Engineer: The target is a DUF4325 domain-containing protein from Neisseriales, possibly just one domain of it: MVTISVASKVKEAYTYENGRTVFNAINNEFEKGNDVELSFDGFTVIPSSFANGCFVVLLEKYGFDRIKQNLKIIHSTKQINQMIKSRLEFENVRINQM

The starting nanobody, numbered sequentially along its chain, is: QVQLVETGGGLVQAGGSLRLSCAASGNIESIGYMGWFRQAPGKQRELVAAIIASGTTKYADSVKGRFTISRDNTKGSVYLQMNSLKPEDTAVYYCAAKDFGGDPYDYPYWGRGTQVTVSS

A model of the two together, with the target as the first chain:
Amino acid sequence: MVTISVASKVKEAYTYENGRTVFNAINNEFEKGNDVELSFDGFTVIPSSFANGCFVVLLEKYGFDRIKQNLKIIHSTKQINQMIKSRLEFENVRINQM
Amino acid sequence: QVQLVETGGGLVQAGGSLRLSCAASGNIESIGYMGWFRQAPGKQRELVAAIIASGTTKYADSVKGRFTISRDNTKGSVYLQMNSLKPEDTAVYYCAAKDFGGDPYDYPYWGRGTQVTVSS
């Protein structure tokens, strides 16, 4: 289990590109066979653009079951948790219905 | 930039089988979705099958149970195994790809196509 701090990777958790930077860090650990704890310490909200660049890309690459098993979100807020959940659930339905 | 090249088209009798291959080159690690489309003369291009990097697939109703899409993410290749071919499967078949993210219905990368002709 490797801990990744969002704050250590980006100054802001706002843009799609900010999301892709965090995605790359998670992906590097997944390719090594490591589970990831992702810390949102220092952030209280994220927009859908960040979630799309990070979590929706993870969904497209690995699928929902791998994310649920291998990624934990820590030091988070209700808004951040609900944004991640809603974006993943919506996109998972859309991917399975393509 | 991604380039796609289809191979494996040809003439086959009804009931026969054909395997199409598509090789991607360029920035293949960015490709999230790959698929096969077809266009018969005088008709609109239609999706035949799609596959995403995670392995989830979708098929047009007209080919379910007869066609199988598969993908090699490392090589950036996608394949279409077409069994029990019918004359109505006659079309130009195009390989298409899109990057991770973005509009799920917008495929910016296209091959030149390969002709499949099914004789009765």
């Amino acid at each position: 289990m490797v801990t990744i701090s969002v704050a250590s990777k980006v100054k802001e958790a706002y843009t799609y590109e900010n999301g892709r930077t965090v995605f790359n860090a998670i992906n590097n650990e997944f390719e090594k066979g490591n589970d990831v704890e992702l810390s949102f310490d220092g952030f209280t909200v994220i927009p859908s653009s960040f979630a799309n660049g990070c979590f929706v890309v993870l969904l497209e690459k690995y699928g929902f079951d791998r994310i649920k098993q291998n990624l934990k979100i820590i030091h988070s807020t209700k808004q951040i948790n609900q944004m991640i959940k809603s974006r993943l659930e919506f996109e998972n339905v859309r991917i399975n219905q393509m | 930039q991604v380039q796609l090249v289809e191979t494996g088209g040809g003439l086959v009798q009804a009931g026969g089988s054909l395997r199409l291959s598509c090789a991607a080159s360029g920035n293949i690690e960015s490709i999230g979705y790959m698929g096969w489309f077809r266009q018969a003369p005088g008709k609109q291009r239609e999706l035949v099958a799609a596959i995403i990097a995670s392995g989830t697939t979708k098929y047009a109703d007209s080919v379910k149970g007869r066609f199988t899409i598969s993908r090699d993410n490392t090589k950036g290749s996608v394949y279409l195994q077409m069994n029990s071919l019918k004359p109505e499967d006659t079309a130009v078949y195009y390989c298409a790809a899109k990057d991770f993210g973005g509009d799920p219905y917008d495929y910016p990368y296209w091959g030149r196509g390969t002709q499949v002709t099914v004789s009765s």

Analyst: All structures and binding outcomes here are predictions, with no measured affinities behind them.

Engineer: What does K58→H/F100→S do to the nanobody?

Analyst: It is predicted to bind far worse, and no reliable pose emerges. Binder K58 lay against target Q97 and M98, while F100 in CDR3 covered target V57, E60 and K61. Serine probably cannot replace that broad aromatic surface, though either mutation could be responsible.

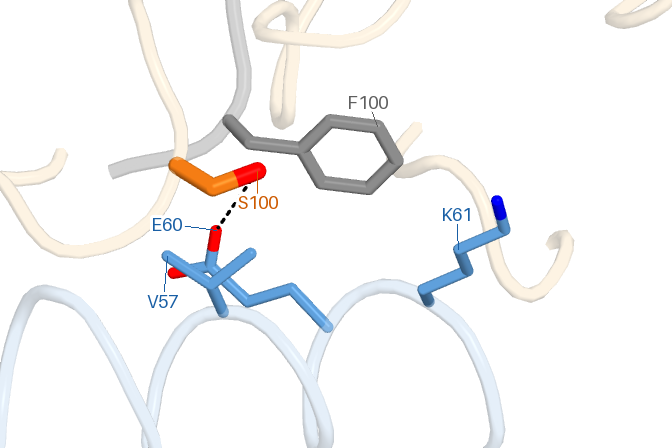
F100→S beside target V57, E60 and K61, with the old side chain gray, the new one orange and target residues blue. Throughout, dashed lines are the polar contacts of just the one model drawn; the text goes by what most predictions agree on, which may be fewer bonds.

Engineer: And I52→S/Y105→P?

Analyst: Predicted affinity falls sharply, leaving the pose uncertain. Binder I52 in CDR2 rested on target I95 and M98, whereas Y105 only grazed target R94. A small polar serine seems ill suited to those greasy neighbors.

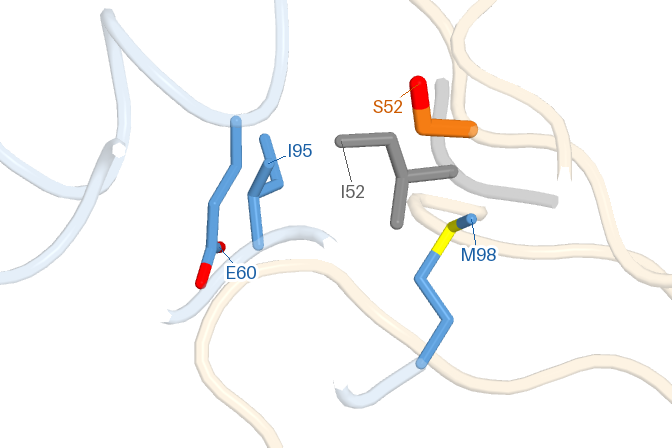
I52→S with target E60, I95 and M98.

Engineer: How about S54→E/T56→L in CDR2?

Analyst: The modelled interaction gets much weaker, with no dependable placement. Binder S54 hydrogen-bonded to target E60, backbone to backbone, and touched target Y62; T56 met target I95. Glutamate may be repelled by E60, but the leucine could also matter.

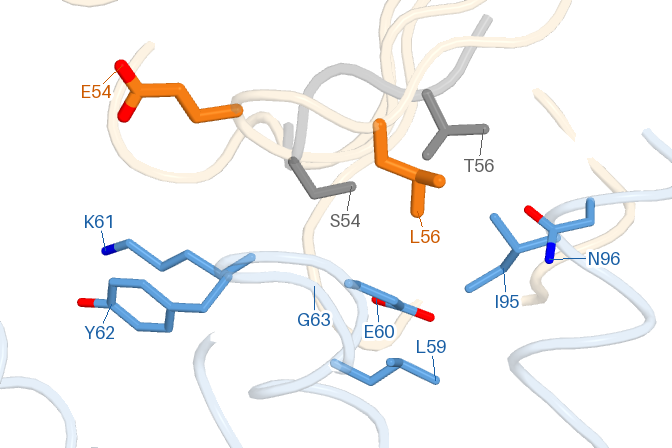
S54→E/T56→L near target E60, Y62 and I95.

Engineer: What happens with K58→G/G102→P?

Analyst: Predicted affinity rises, and this becomes the parent sequence. Binder G102 had no stable partner, but proline rests against target N52 and may stiffen CDR3. G58 gives up target Q97 and only brushes M98, while binder P104 leaves target R94. The mutations' separate shares are unknown.

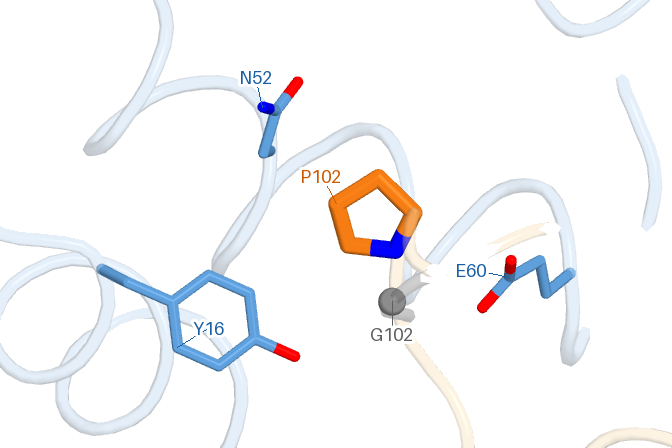
G102→P with target Y16, N52 and E60.

Engineer: On that new parent, I52→S/Y59→L?

Analyst: This is expected to hurt badly, and the pose is unresolved. Binder Y59 hardly reached target M98, so losing I52's hydrophobic contact with target I95 and M98 is the likelier cause, echoing the earlier serine there.

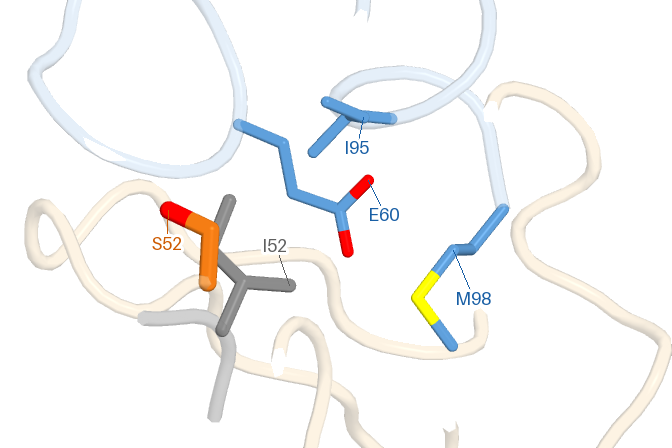
I52→S shown against target E60, I95 and M98.

Engineer: What about I52→V/S54→N?

Analyst: The pair is predicted to bind better and is carried forward. Binder V52 stays hydrophobic, keeping target M98 and trading I95 for E60. N54 retains the backbone bond to E60, adds a hydrogen bond to target L59's backbone, and nestles against E60, Y62 and G63. Its amide plausibly suits the exposed backbone at this helix end. Binder T56 also gains target N96.

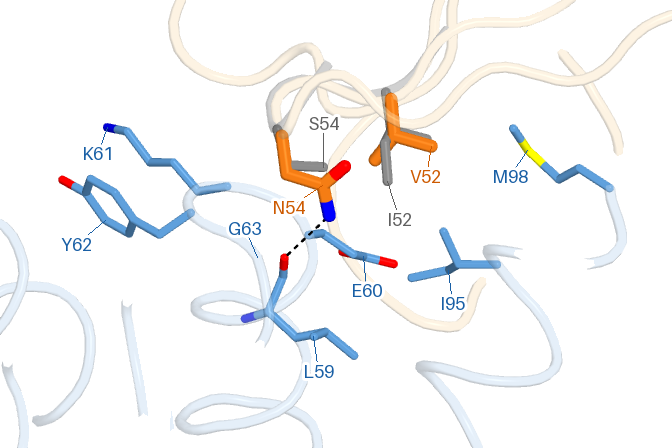
I52→V/S54→N among target L59, E60, Y62, G63, I95 and M98.

Engineer: Next, N54→K/F100→L?

Analyst: Predicted affinity is far lower, with no trustworthy pose. Long, charged lysine may not reproduce binder N54's fit against target L59 and E60. Leucine is hydrophobic but lacks the flat ring that F100 lays across target V57, E60 and K61.

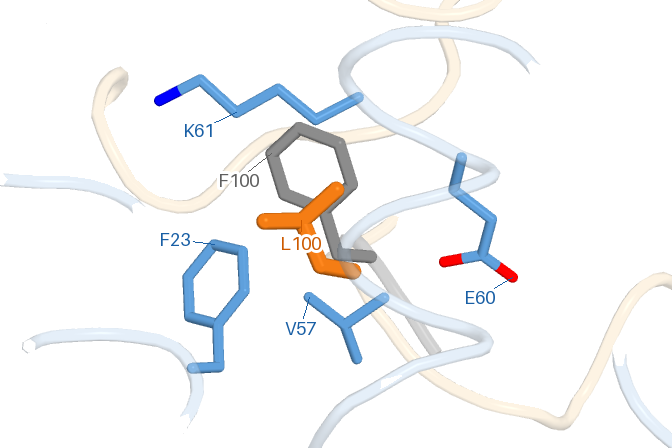
F100→L with target F23, V57, E60 and K61.

Engineer: What comes of E29→D/Y105→P?

Analyst: The modelled interaction gets stronger, making this the parent sequence. Neither binder position, in CDR1 and CDR3 respectively, holds a steady target contact before or after. Binder P102 now also reaches target V56, so loop shape may be involved, but the contacts don't settle why. Y105→P also appeared in an earlier, weaker design, which casts further suspicion on its partner there, I52→S.

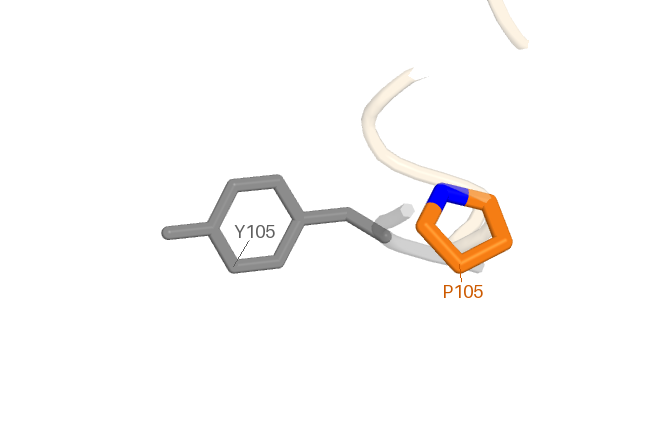
Y105→P, with the old binder laid onto the new pose and no target residue near enough to draw.

Engineer: From there, G101→N/P102→I?

Analyst: It is predicted to bind much worse. Binder N101 keeps glycine's backbone hydrogen bond to target E60, but I102 loses proline's hold on target N52 and V56. Hydrophobicity alone seems insufficient; the ring's shape or glycine's flexibility may be needed.

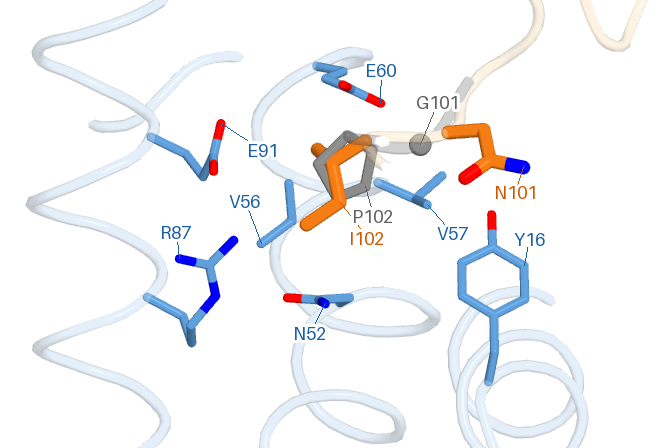
G101→N/P102→I near target N52, V56 and E60.

Engineer: And N54→I/G101→P?

Analyst: Predicted affinity drops steeply, and the binder has no convincing position. Isoleucine has no side-chain group to hydrogen-bond with target L59. Proline lacks the backbone NH that G101 probably offers target E60. Either loss could be costly.

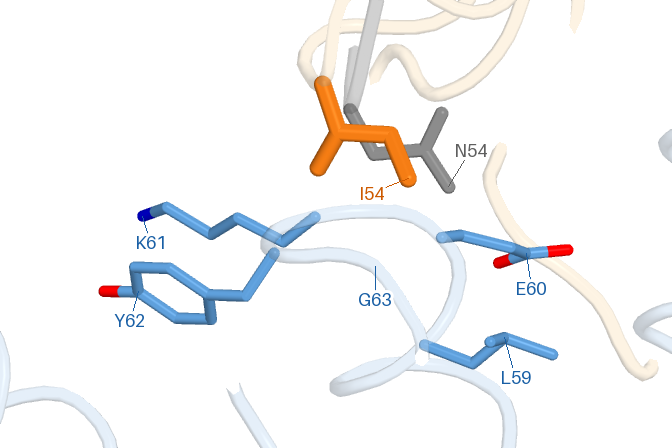
N54→I near target L59, E60, Y62 and G63, with the variant laid onto the earlier design's pose.

Engineer: How does T56→M/P102→E fare?

Analyst: The modelled interaction weakens greatly. Binder M56 still touches target I95 but loses N96, and E102 no longer rests on target N52 and V56. Both longer side chains contact less than the compact ones they replace, suggesting a poorer fit.

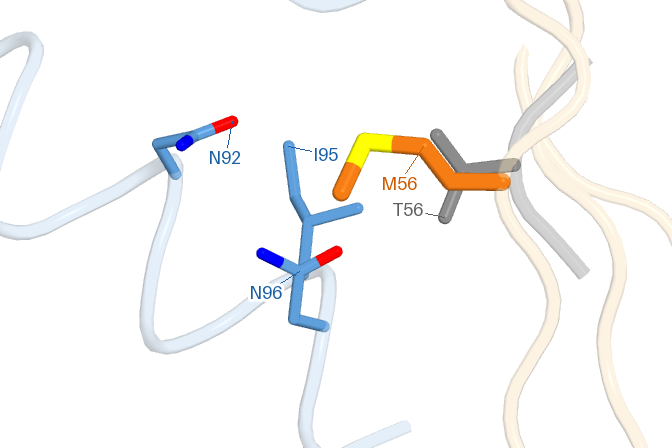
T56→M with target N92, I95 and N96.

Engineer: What about T56→S/G58→L?

Analyst: It is expected to hurt considerably. Binder S56 hydrogen-bonds to target N96 but leaves I95, which V52 picks up. L58 lies against target Q97 and M98, while binder A50 loses M98. The leucine may draw that methionine out of a better resting place.

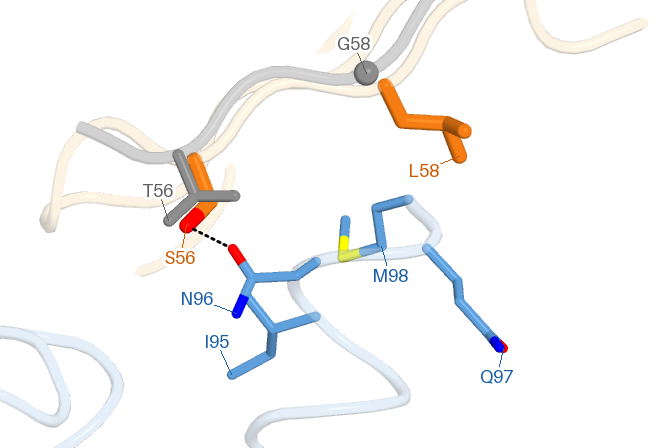
T56→S/G58→L beside target I95, N96, Q97 and M98.

Engineer: And F100→A/P102→V?

Analyst: Predicted affinity is much lower. Binder A100 keeps target V57 and forms a backbone hydrogen bond to target Y16, but loses E60 and K61; V102 merely skims Y16. Salt bridges appear from binder K98 to target E60 and binder D103 to target R87, and V52 gains target I95. However, binder Y33 loses its hydrogen bond to E60, and T56 leaves target N96. The new charge pairs apparently cannot compensate for the lost fit.

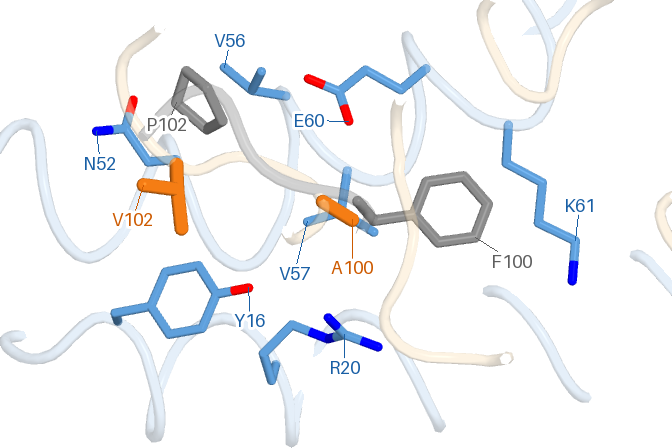
F100→A/P102→V with target Y16, N52, V56, V57, E60 and K61.

Engineer: What does G58→S/G101→S give?

Analyst: It is predicted to bind far worse. Binder S58 touches target M98 more fully, and S101 preserves the backbone bond to target E60, so the contacts don't explain it. Perhaps one site needs glycine's small size or backbone freedom.

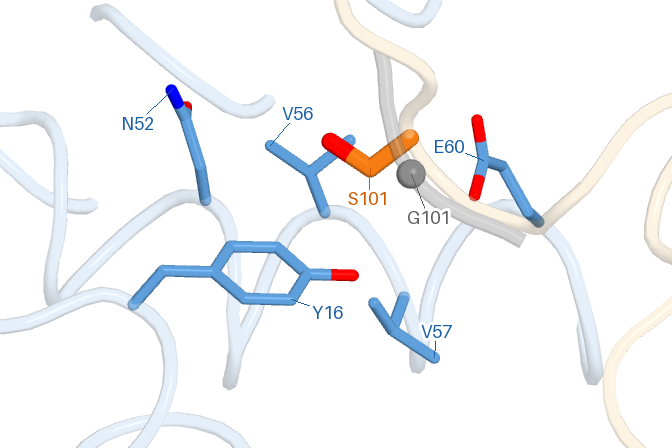
G101→S near target Y16, N52, V56, V57 and E60.

Engineer: Then A53→S/G58→K?

Analyst: Predicted affinity falls a long way. Binder S53, like alanine, only just reaches target E60 and K61. The restored K58 lies along target Q97 and M98 and hydrogen-bonds to their backbone, and V52 gains target I95. Yet binder A50 again loses M98, which may matter more than those additions.

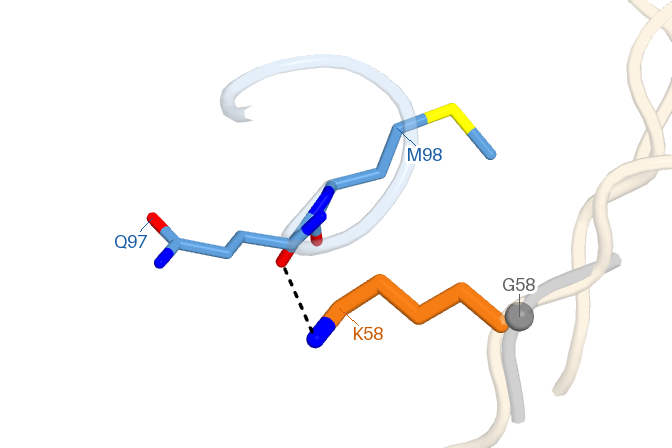
G58→K with target Q97 and M98.

Engineer: How about F100→E/G101→D?

Analyst: The modelled interaction is much weaker, and no credible pose remains. The binder loses its ring over target V57 and gains negative charges where it met target E60, so repulsion probably compounds the lost packing.

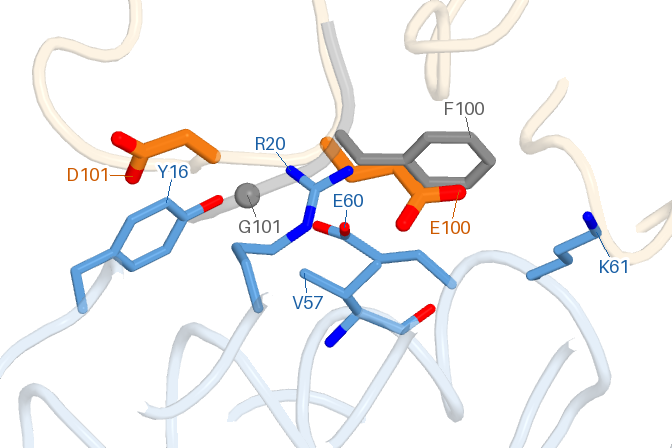
F100→E/G101→D near target V57, E60 and K61, with the variant laid onto the earlier design's pose.

Engineer: And A53→R/G101→H?

Analyst: This is expected to hurt severely. Binder R53 presses against target K61, putting positive charges close together. H101 keeps the backbone bond to target E60 but takes over target N52 and V56 from binder P102. Repulsion, displacement of the proline, or both could be at fault.

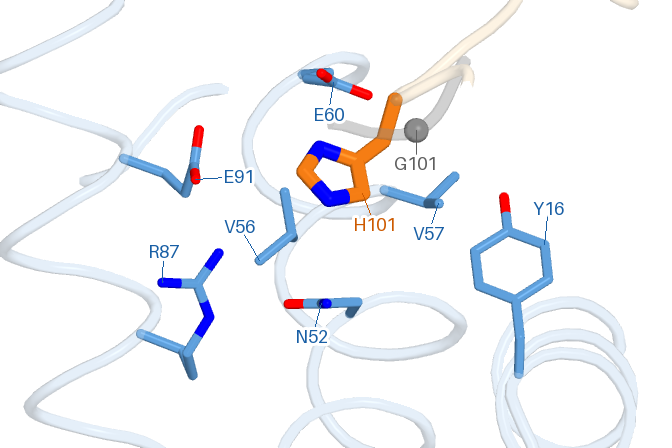
G101→H with target N52, V56 and E60.

Engineer: What happens with T56→D/G58→R?

Analyst: Predicted affinity is far lower. Binder D56 loses target N96 and holds a charge beside hydrophobic I95. R58 reaches target Q97 and M98, and binder A50 parts from M98, as it did with leucine and lysine at 58.

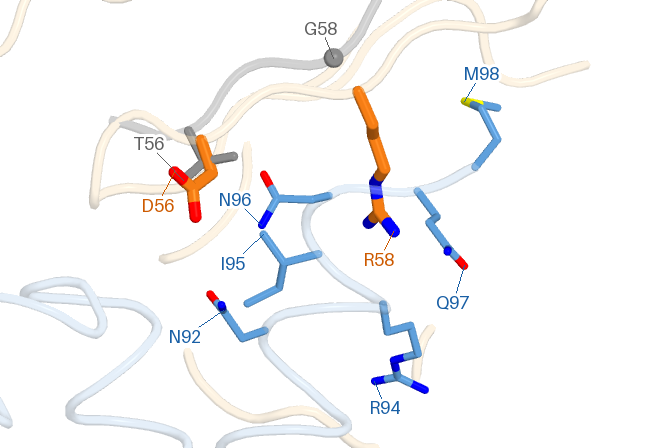
T56→D/G58→R near target I95, N96, Q97 and M98.

Engineer: And N54→Y/P102→S?

Analyst: It is predicted to bind much worse, with the pose in doubt. Tyrosine may be too bulky for binder N54's niche by target L59 and G63, while serine removes the proline ring that met target N52 and V56.

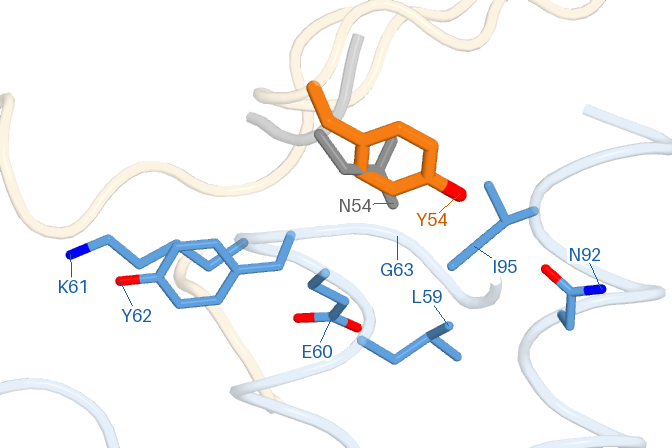
N54→Y with target L59, E60, Y62 and G63.

Engineer: Which design is best overall?

Analyst: The one carrying E29→D/I52→V/S54→N/K58→G/G102→P/Y105→P. It is predicted to bind far better than the start, with a confidently modelled interface.

Its sequence is: QVQLVETGGGLVQAGGSLRLSCAASGNIDSIGYMGWFRQAPGKQRELVAAIVANGTTGYADSVKGRFTISRDNTKGSVYLQMNSLKPEDTAVYYCAAKDFGPDPPDYPYWGRGTQVTVSS

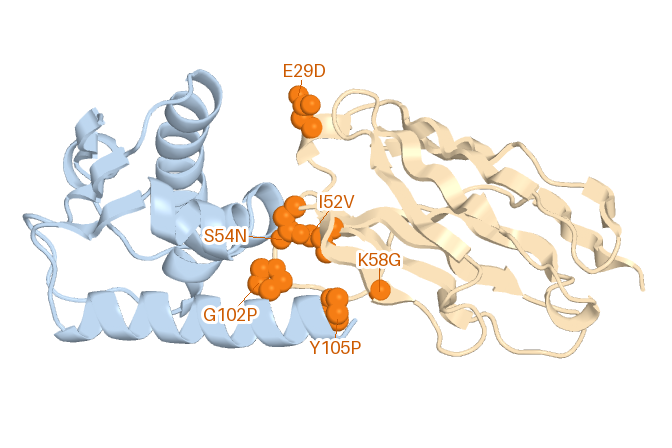
The whole final complex, with the target pale blue, the binder pale orange and side chains that differ from the start as orange spheres.

Engineer: So what does this target want from a binder?

Analyst: The predictions favor a close fit around target E60, which hydrogen-bonds to binder Y33 and to the backbones of N54 and G101. Binder 54 does best with a compact, neutral polar side chain, asparagine, which also reaches target L59's backbone. In CDR3, they favor aromatic F100 over target V57, E60 and K61, glycine at 101, and proline at 102 against target N52 and V56.

Target M98 sits against binder Y33, A50 and a small hydrophobic V52, with glycine at 58 apparently leaving it room. Binder T56 offers a compact side chain to target I95 and N96.

The predictions argue against serine at binder 52, bulk or charge at 54, acids near target E60, a positive charge facing target K61, and replacing the binder's G58, T56, F100, G101 or P102. Because the mutations came in pairs, these single-position preferences remain inferences. Extra hydrogen bonds or salt bridges are not expected to pay off when they disturb the existing fit.